Nanobody substitutions against an FtsJ domain-containing protein

The surface covered by the nanobody took in beta strands near the start of the target chain, the loops beside them and a neighbouring helical region. The target was an FtsJ domain-containing protein from Strongyloidea, and the sequence used may represent a single domain. All structures and binding effects described here were computed estimates, and confirming them would take experiments.

Target sequence: MAYCILLLGEKFKLIILDACGDVQTQTRICPANDFMKSGVIKDIARVLEDNGVLTVNIISSRDFAANEEDVLAAYEEHFKTCFLLRYSEVQRLLVCTQREGWNFDKQKKRFMKNFRNVDDRFDFGLADIIYREN

Starting nanobody (VHH) sequence: QVQLQESGGGLVQPGGSLRLSCAASGSIGRIYAMGWYRQAPGKQREPVAISLESGVTLYAEPVKGRFTISRDNAQNKVYLQMNSLKPEDTAVYYCWLYAEGQTEFSWGQGTQVTVSS

Co-folded model of the target and the binder:
């Protein structure tokens, strides 16, 4: 079963979803099929604080643009703002929140400061790559 | 109001197993999620496992593959099966729940798990 790292609050302030499936059945490796289901995405949105952030790791073996669009569309049905960050040729990070009007281009400096703190705490090693590529 | 009562904690040797139980009672709406947190001495609370209404389960990285969350929706109970216990698992384990009509999680009082030779 896939899982995420959660930061503690009354409800979750941050959910990191790194849940991957079997590559032999589809070209989208992450997220796994269960995490494309509307009911599951709705459940995740319910346990997140209104100002909280969800991140979803997206990895594909091929059909990159189509898979990214499918994941974005599925999560946009349940979150007011979602956007994609690039961190490799085949890897993307989807970021979703219930905040309205949130814009990565305008908020990049503050977002990257917060992301680096999380990245350092959990040793993902992604902050420099995401900053360079976005 | 919702009351949560944990049980099943105790002292166990490294490599051992424990099963925690948590019973929810009181005026409970539709339960969206139940789960477990833990807090070791001198450390912040950290999540352990979540069981969502949809049946999906999520685990924190340090416990993945060793702990299993399950729930009994008819009895409003959640369980944590803890296998291959390590000294690092020593903590107070808290049950929590989030249900319709709540603005915050409900927490139990906690049960002590001690893993020591």
């Amino acid at each position: 079963m896939a899982y995420c790292i959660l930061l503690l609050g009354e409800k979750f302030k941050l959910i990191i979803l790194d849940a991957c499936g079997d590559v032999q059945t589809q070209t989208r490796i992450c997220p796994a099929n269960d995490f494309m289901k509307s009911g599951v995405i709705k459940d995740i949105a319910r346990v997140l604080e209104d100002n909280g952030v969800l991140t979803v790791n997206i990895i594909s073996s091929r059909d990159f643009a189509a898979n990214e669009e499918d994941v974005l569309a599925a999560y946009e049905e349940h979150f007011k703002t979602c956007f994609l960050l690039r961190y490799s040729e085949v890897q993307r990070l989807l970021v979703c929140t219930q905040r309205e009007g949130w814009n990565f281009d305008k908020q990049k400096k503050r977002f990257m400061k917060n992301f680096r703190n999380v990245d350092d705490r959990f040793d993902f090693g992604l902050a420099d790559i995401i900053y360079r590529e976005n | 109001q919702v009351q949560l009562q944990e049980s099943g904690g105790g002292l166990v040797q490294p490599g051992g197993s424990l099963r925690l139980s948590c019973a929810a009672s009181g005026s409970i709406g539709r339960i969206y999620a139940m789960g477990w947190y833990r807090q070791a001495p001198g450390k912040q609370r950290e999540p352990v496992a979540i069981s969502l209404e949809s049946g999906v389960t999520l685990y924190a990285e340090p416990v993945k593959g060793r702990f299993t969350i399950s729930r009994d929706n008819a009895q409003n109970k959640v369980y944590l099966q803890m296998n291959s216990l390590k000294p690092e698992d020593t903590a107070v384990y808290y049950c929590w729940l989030y249900a319709e009509g709540q603005t915050e999680f409900s927490w139990g009082q906690g049960t002590q798990v001690t893993v020591s030779s």

Residues were numbered sequentially along each chain, without an antibody numbering scheme. Each substitution was made in the nanobody and compared with the baseline, meaning the best design up to that round.

Round 1. The CDR1 substitution p.Tyr32His scored below the starting design. Histidine offered a smaller, more polar ring than tyrosine, but neither version could be placed on the target with confidence, so no contact could account for the difference. The starting design remained the baseline.

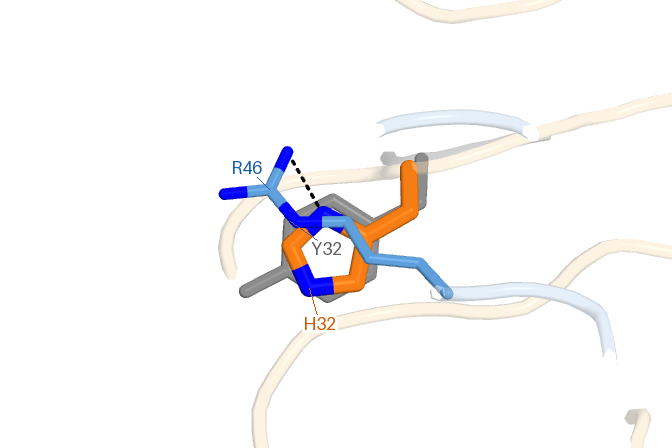
Close-up of p.Tyr32His with target Arg46, showing the old side chain in gray, the new one in orange and the target in blue. Only one of the repeated predictions is pictured each time, with dashes for its possible hydrogen bonds; the discussion ignores those that don't recur across predictions.

Round 2. With p.Tyr98Gly in CDR3, the modelled interaction got stronger. The nanobody now had a discernible binding position, although Gly98 itself made no consistent contact with the target. The benefit was therefore probably indirect: removing a bulky ring may have made room for neighbouring residues to settle. This variant became the baseline.

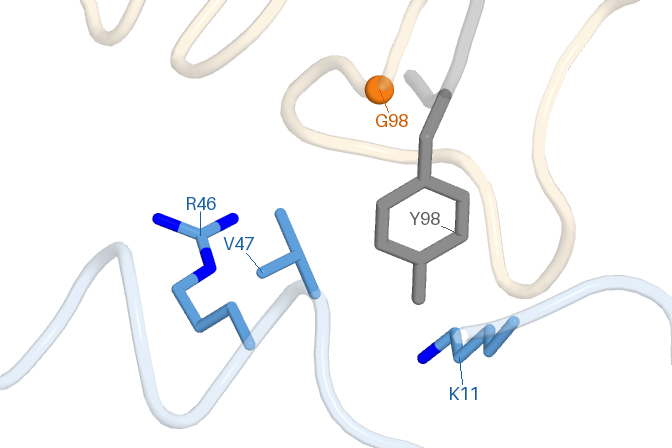
Position 98 for p.Tyr98Gly, drawn with target Lys11, Arg46 and Val47.

Round 3. Introducing p.Ala33Pro into CDR1 was expected to reduce affinity greatly. Ala33 had only grazed target Val47, yet the proline variant had no reliable placement. Proline restricts the backbone and lacks an amide hydrogen, so it may have distorted this end of the loop. Alanine was kept.

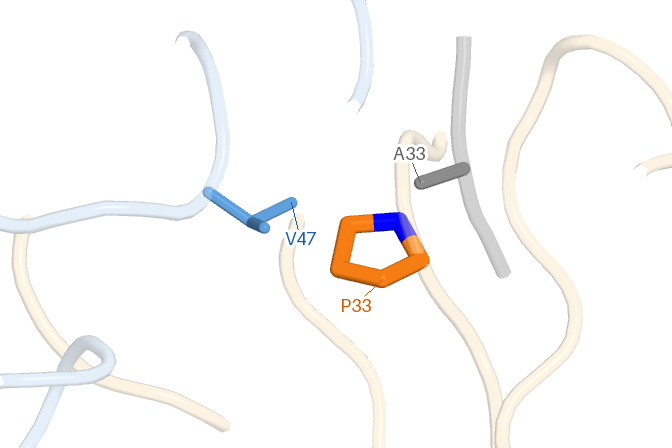
The p.Ala33Pro substitution shown with target Val47.

Round 4. Applied to the Gly98 baseline, p.Tyr32His weakened the modelled interaction. Tyr32 had rested against target Arg46 and Val47, whereas with histidine the binding position became uncertain. A tyrosine ring can cover both the long stem of an arginine and a nearby hydrophobic side chain, which the smaller imidazole probably did less well. The baseline stood.

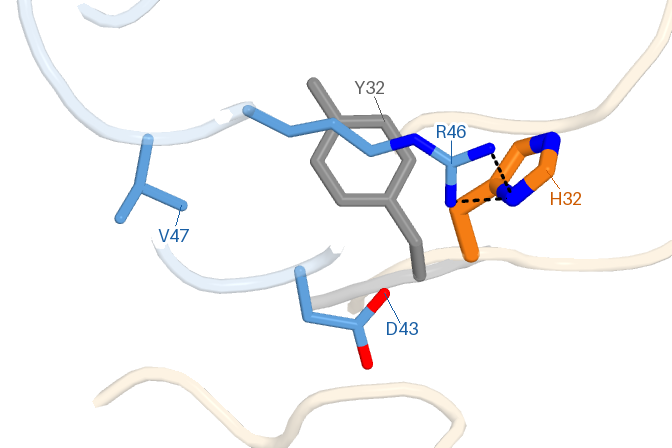
View of p.Tyr32His with target Asp43, Arg46 and Val47.

Round 5. The p.Leu58Asn variant, altered in CDR2, scored below the baseline. Leu58 had packed against target Phe35, and the asparagine version could not be positioned confidently. A polar amide was plausibly a poor replacement for a hydrocarbon side chain next to an aromatic ring. Leucine stayed.

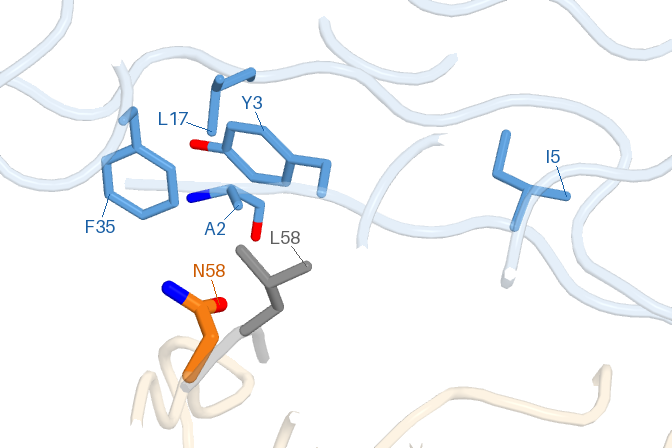
Close-up of p.Leu58Asn with target Ala2, Tyr3, Ile5, Leu17 and Phe35.

Round 6. With p.Ala33Leu in CDR1, the modelled interaction got much weaker. Alanine's light touch on target Val47 gave way to a complex with no dependable arrangement. Since both leucine and proline had fared badly, this position seemed to need a small side chain, perhaps to preserve the local fold. The substitution was dropped.

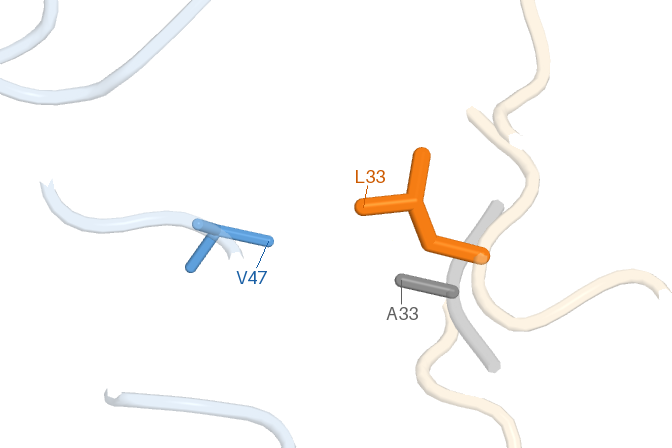
Position 33 for p.Ala33Leu, drawn with target Val47.

Round 7. The CDR3 charge reversal p.Glu104Arg was expected to enhance affinity greatly. Glu104 had just brushed target Glu10, an acid beside an acid. Arg104 packed against that loop residue and formed a salt bridge with it, so a likely repulsion had become an attraction. In CDR2, nanobody Glu53 also gained a backbone hydrogen bond to target Asp43. The new baseline carried Gly98 and Arg104.

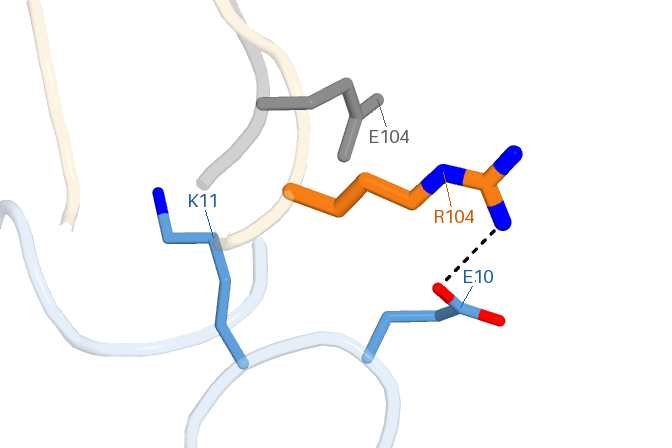
The p.Glu104Arg substitution shown with target Glu10 and Lys11.

Round 8. In CDR1, p.Tyr32Arg scored far below the baseline. Tyr32 had by then been hydrogen bonding to target Lys11 as well as lying against Arg46 and Val47, while the arginine variant had no trustworthy placement. The substitution removed the aromatic ring and probably brought a positive charge near two basic target residues. Tyrosine was retained.

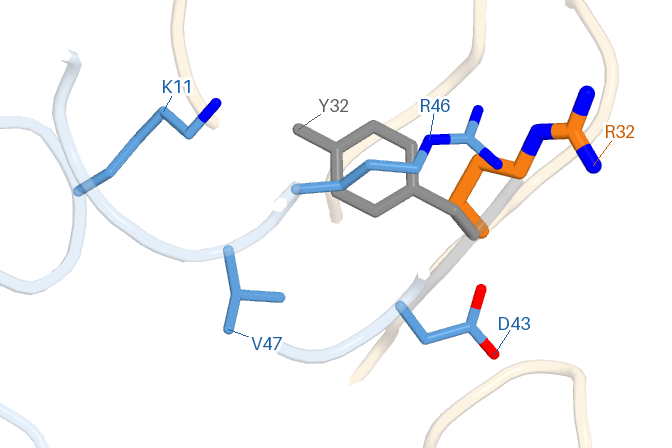
View of p.Tyr32Arg, laid onto the baseline's pose, with target Lys11, Asp43, Arg46 and Val47.

Round 9. On the baseline containing Arg104, p.Ala33Pro made the modelled interaction far weaker. As before, alanine had been in marginal contact with target Val47, and proline left the binding position unresolved. The improved CDR3 evidently could not compensate for the change in CDR1. Ala33 remained.

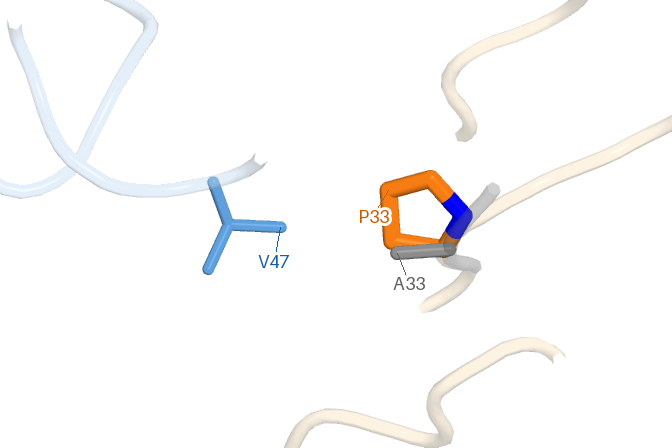
Close-up of p.Ala33Pro with target Val47.

Round 10. On the same baseline, the CDR1 substitution p.Tyr32His was expected to reduce affinity. His32 still packed against target Arg46 but lacked tyrosine's hydrogen bond to Lys11 and its contact with Val47, consistent with a shorter reach. Target Arg46 switched its salt bridge from nanobody Glu100 to Glu53, and Glu53 lost its backbone hydrogen bond to target Asp43. Nanobody Phe105 gained a main-chain hydrogen bond with target Glu10, but the net effect was unfavourable and the baseline was unchanged.

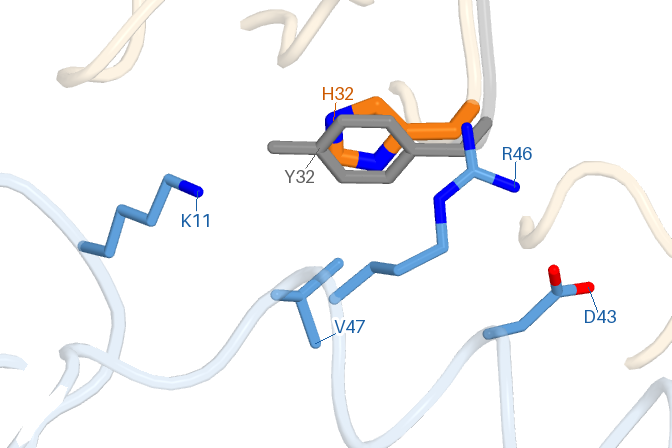
Position 32 for p.Tyr32His, drawn with target Lys11, Asp43, Arg46 and Val47.

Round 11. The modelled interaction got weaker with p.Val56Phe in CDR2. Phenylalanine packed against the same helical target residues as valine, namely Asp34, Phe35 and Val40, and nanobody Glu53 gained a salt bridge with target Arg46. These contacts did not explain the decline, although the larger ring may have fitted less comfortably. Valine was kept.

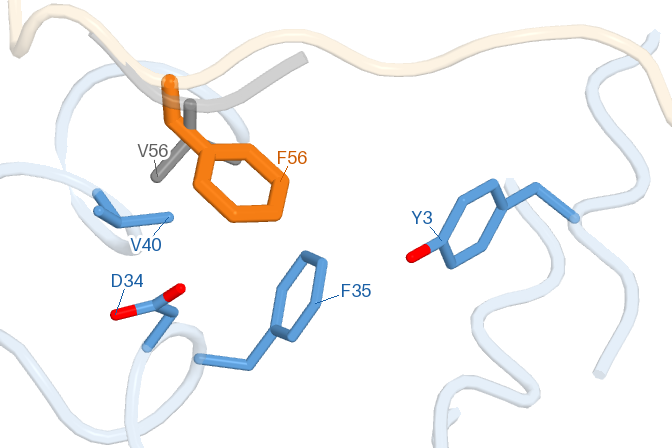
The p.Val56Phe substitution shown with target Tyr3, Asp34, Phe35 and Val40.

Round 12. In CDR3, p.Phe105Lys was expected to reduce affinity sharply. Phe105 had been nestled against target Lys11, Phe12 and Val47, and with lysine no convincing arrangement emerged. A flexible, charged chain probably could not stand in for an aromatic ring on this largely hydrophobic patch, particularly beside another lysine. The variant was set aside.

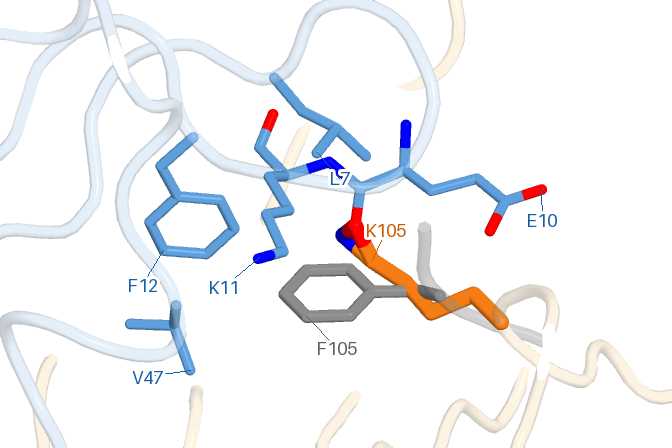
View of p.Phe105Lys with target Leu7, Glu10, Lys11, Phe12 and Val47.

Round 13. The CDR2 variant p.Tyr59Ile scored well below the baseline. Tyr59 had made a backbone-to-backbone hydrogen bond with Cys4 in a target strand, whereas Ile59 held no lasting contact. Nanobody Tyr37 also lost its packing on target Leu8, as did Ile50 on target Leu6, while nanobody Phe105 picked up contact with target Glu10. Isoleucine has the same backbone bonding groups, so the side chain probably mattered by positioning this segment against the strand. Tyr59 stayed.

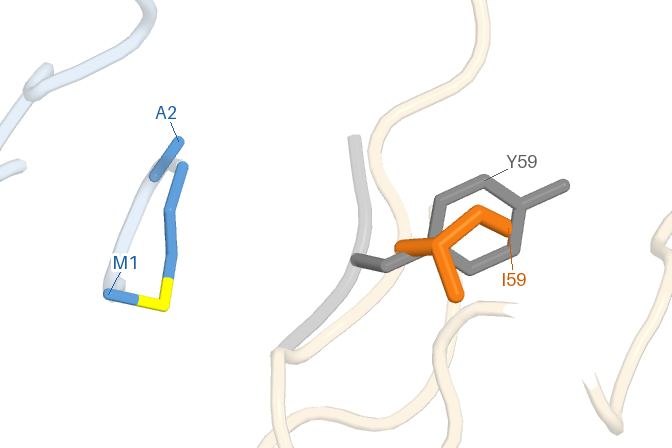
Close-up of p.Tyr59Ile with target Met1 and Ala2.

Round 14. Making p.Leu58Phe in CDR2 weakened the modelled interaction. Leucine had packed against target Cys4 and Phe35; phenylalanine kept Phe35 but exchanged Cys4 for Ile44, and the nanobody shifted. Its Arg104 gained contact with target Gly9, but Tyr37 came away from target Leu8, and Pro47 and Ile50 from target Leu6. Taken with the asparagine result, this suggested that the site needed both hydrophobicity and a size close to leucine's. The baseline held.

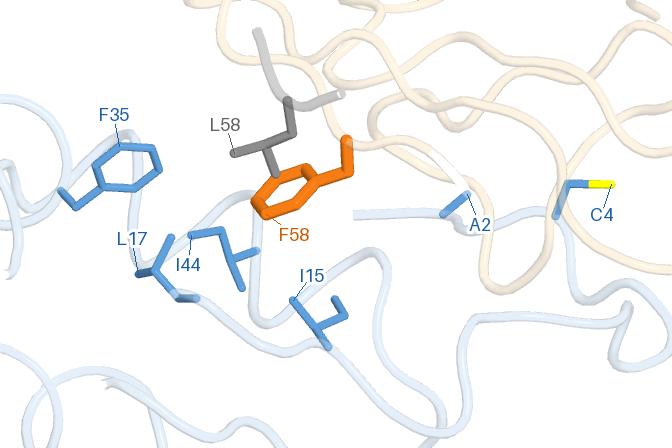
Position 58 for p.Leu58Phe, drawn with target Ala2, Cys4, Ile15, Leu17, Phe35 and Ile44.

Round 15. With p.Leu52Ile in CDR2, the design scored far below the baseline. Isoleucine kept leucine's packing against target Asp43 and added Val40, but neighbouring nanobody Glu53 lost its backbone hydrogen bond to Asp43. Branching closer to the main chain may have disturbed the loop, although the contacts alone hardly explained so large a drop. Leucine was retained.

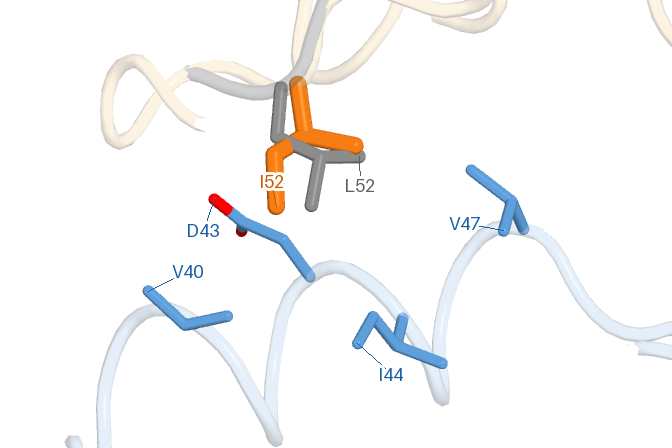
The p.Leu52Ile substitution shown with target Val40, Asp43, Ile44 and Val47.

Round 16. The CDR2 substitution p.Val56Leu was expected to reduce affinity. Of valine's target partners, Asp34, Phe35 and Val40, leucine kept only Phe35. Nanobody Ile50 and Leu58 also lost their packing on target Leu6 and Cys4, respectively, though nanobody Glu53 gained the salt bridge with target Arg46. Both larger replacements had thus fallen short, suggesting that compact valine suited the space. It stayed in the baseline.

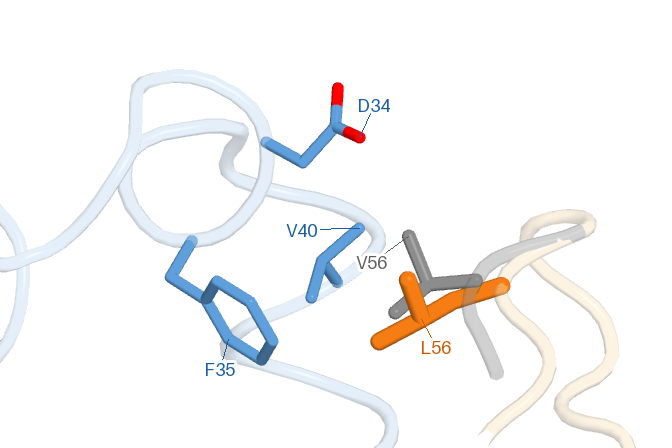
View of p.Val56Leu with target Asp34, Phe35 and Val40.

Round 17. With p.Gly98Leu in CDR3, the modelled interaction got stronger. Where glycine had made no consistent contact, leucine packed against target Lys11 and Val47. At target Ala2, nanobody Leu58 gained packing and Tyr59 a main-chain hydrogen bond. Nanobody Glu53 traded its backbone hydrogen bond to target Asp43 for a salt bridge with Arg46, and nanobody Tyr32 lost its contacts with target Lys11 and Val47. Leucine appeared to take over that part of the surface, filling space that glycine left empty and the original tyrosine may have overcrowded. The substitution was carried forward.

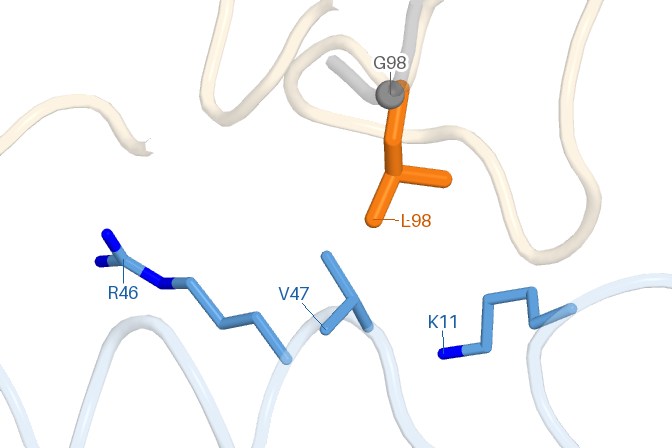
Close-up of p.Gly98Leu with target Lys11, Arg46 and Val47.

The best design overall was p.Tyr98Leu/p.Glu104Arg relative to the start. It scored far above the starting nanobody, and its interface was predicted with moderate confidence.

Final nanobody sequence: QVQLQESGGGLVQPGGSLRLSCAASGSIGRIYAMGWYRQAPGKQREPVAISLESGVTLYAEPVKGRFTISRDNAQNKVYLQMNSLKPEDTAVYYCWLLAEGQTRFSWGQGTQVTVSS

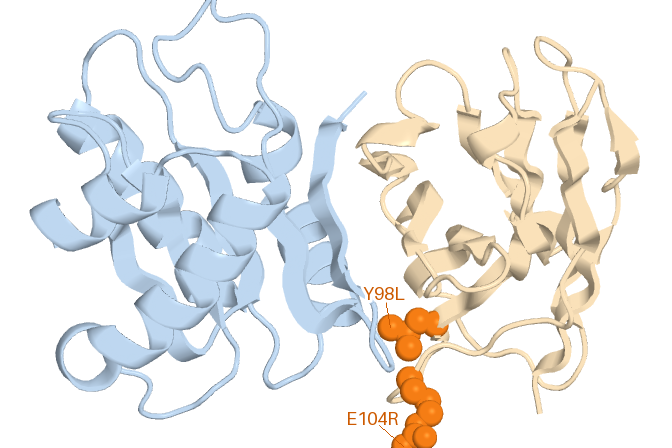
The whole final complex, with the target in pale blue, the nanobody in pale orange and the side chains at positions 98 and 104 as orange spheres.

For this target, the predictions favoured a CDR3 with a positive side chain at 104 to pair with target Glu10, a medium-sized hydrophobic residue at 98 against target Lys11 and Val47, and an aromatic ring at 105 against target Leu8, Lys11, Phe12 and Val47. In CDR2 they favoured leucine at 52 beside target Asp43, compact valine at 56 and leucine at 58 around target Phe35, and tyrosine at 59, whose backbone paired with target Ala2 and Cys4. In CDR1 they favoured tyrosine at 32 against target Arg46 and a small alanine at 33.

Other nanobody residues supported the modelled interface but were never varied. Tyr37, Pro47, Ile50 and Trp96 covered the hydrophobic patch of target Leu6, Leu8 and Phe12, while Glu61 and Lys64 met target Tyr3. Ser54 hydrogen bonded to target Asp43, and Glu53 paired with target Arg46. Like charges remained close, with nanobody Arg30 near target Arg46 and nanobody Glu53 near target Asp43, and the effect of relieving them was unknown.

The predictions argued against an acid at nanobody position 104, tyrosine at 98, lysine at 105, histidine or arginine at 32, and proline or leucine at 33. They also disfavoured extra bulk at 56 or 58, a polar amide at 58, and isoleucine at 52 or 59. Overall, they favoured complementary charge at target Glu10 and hydrophobic side chains closely matched in size and shape to the surface around it.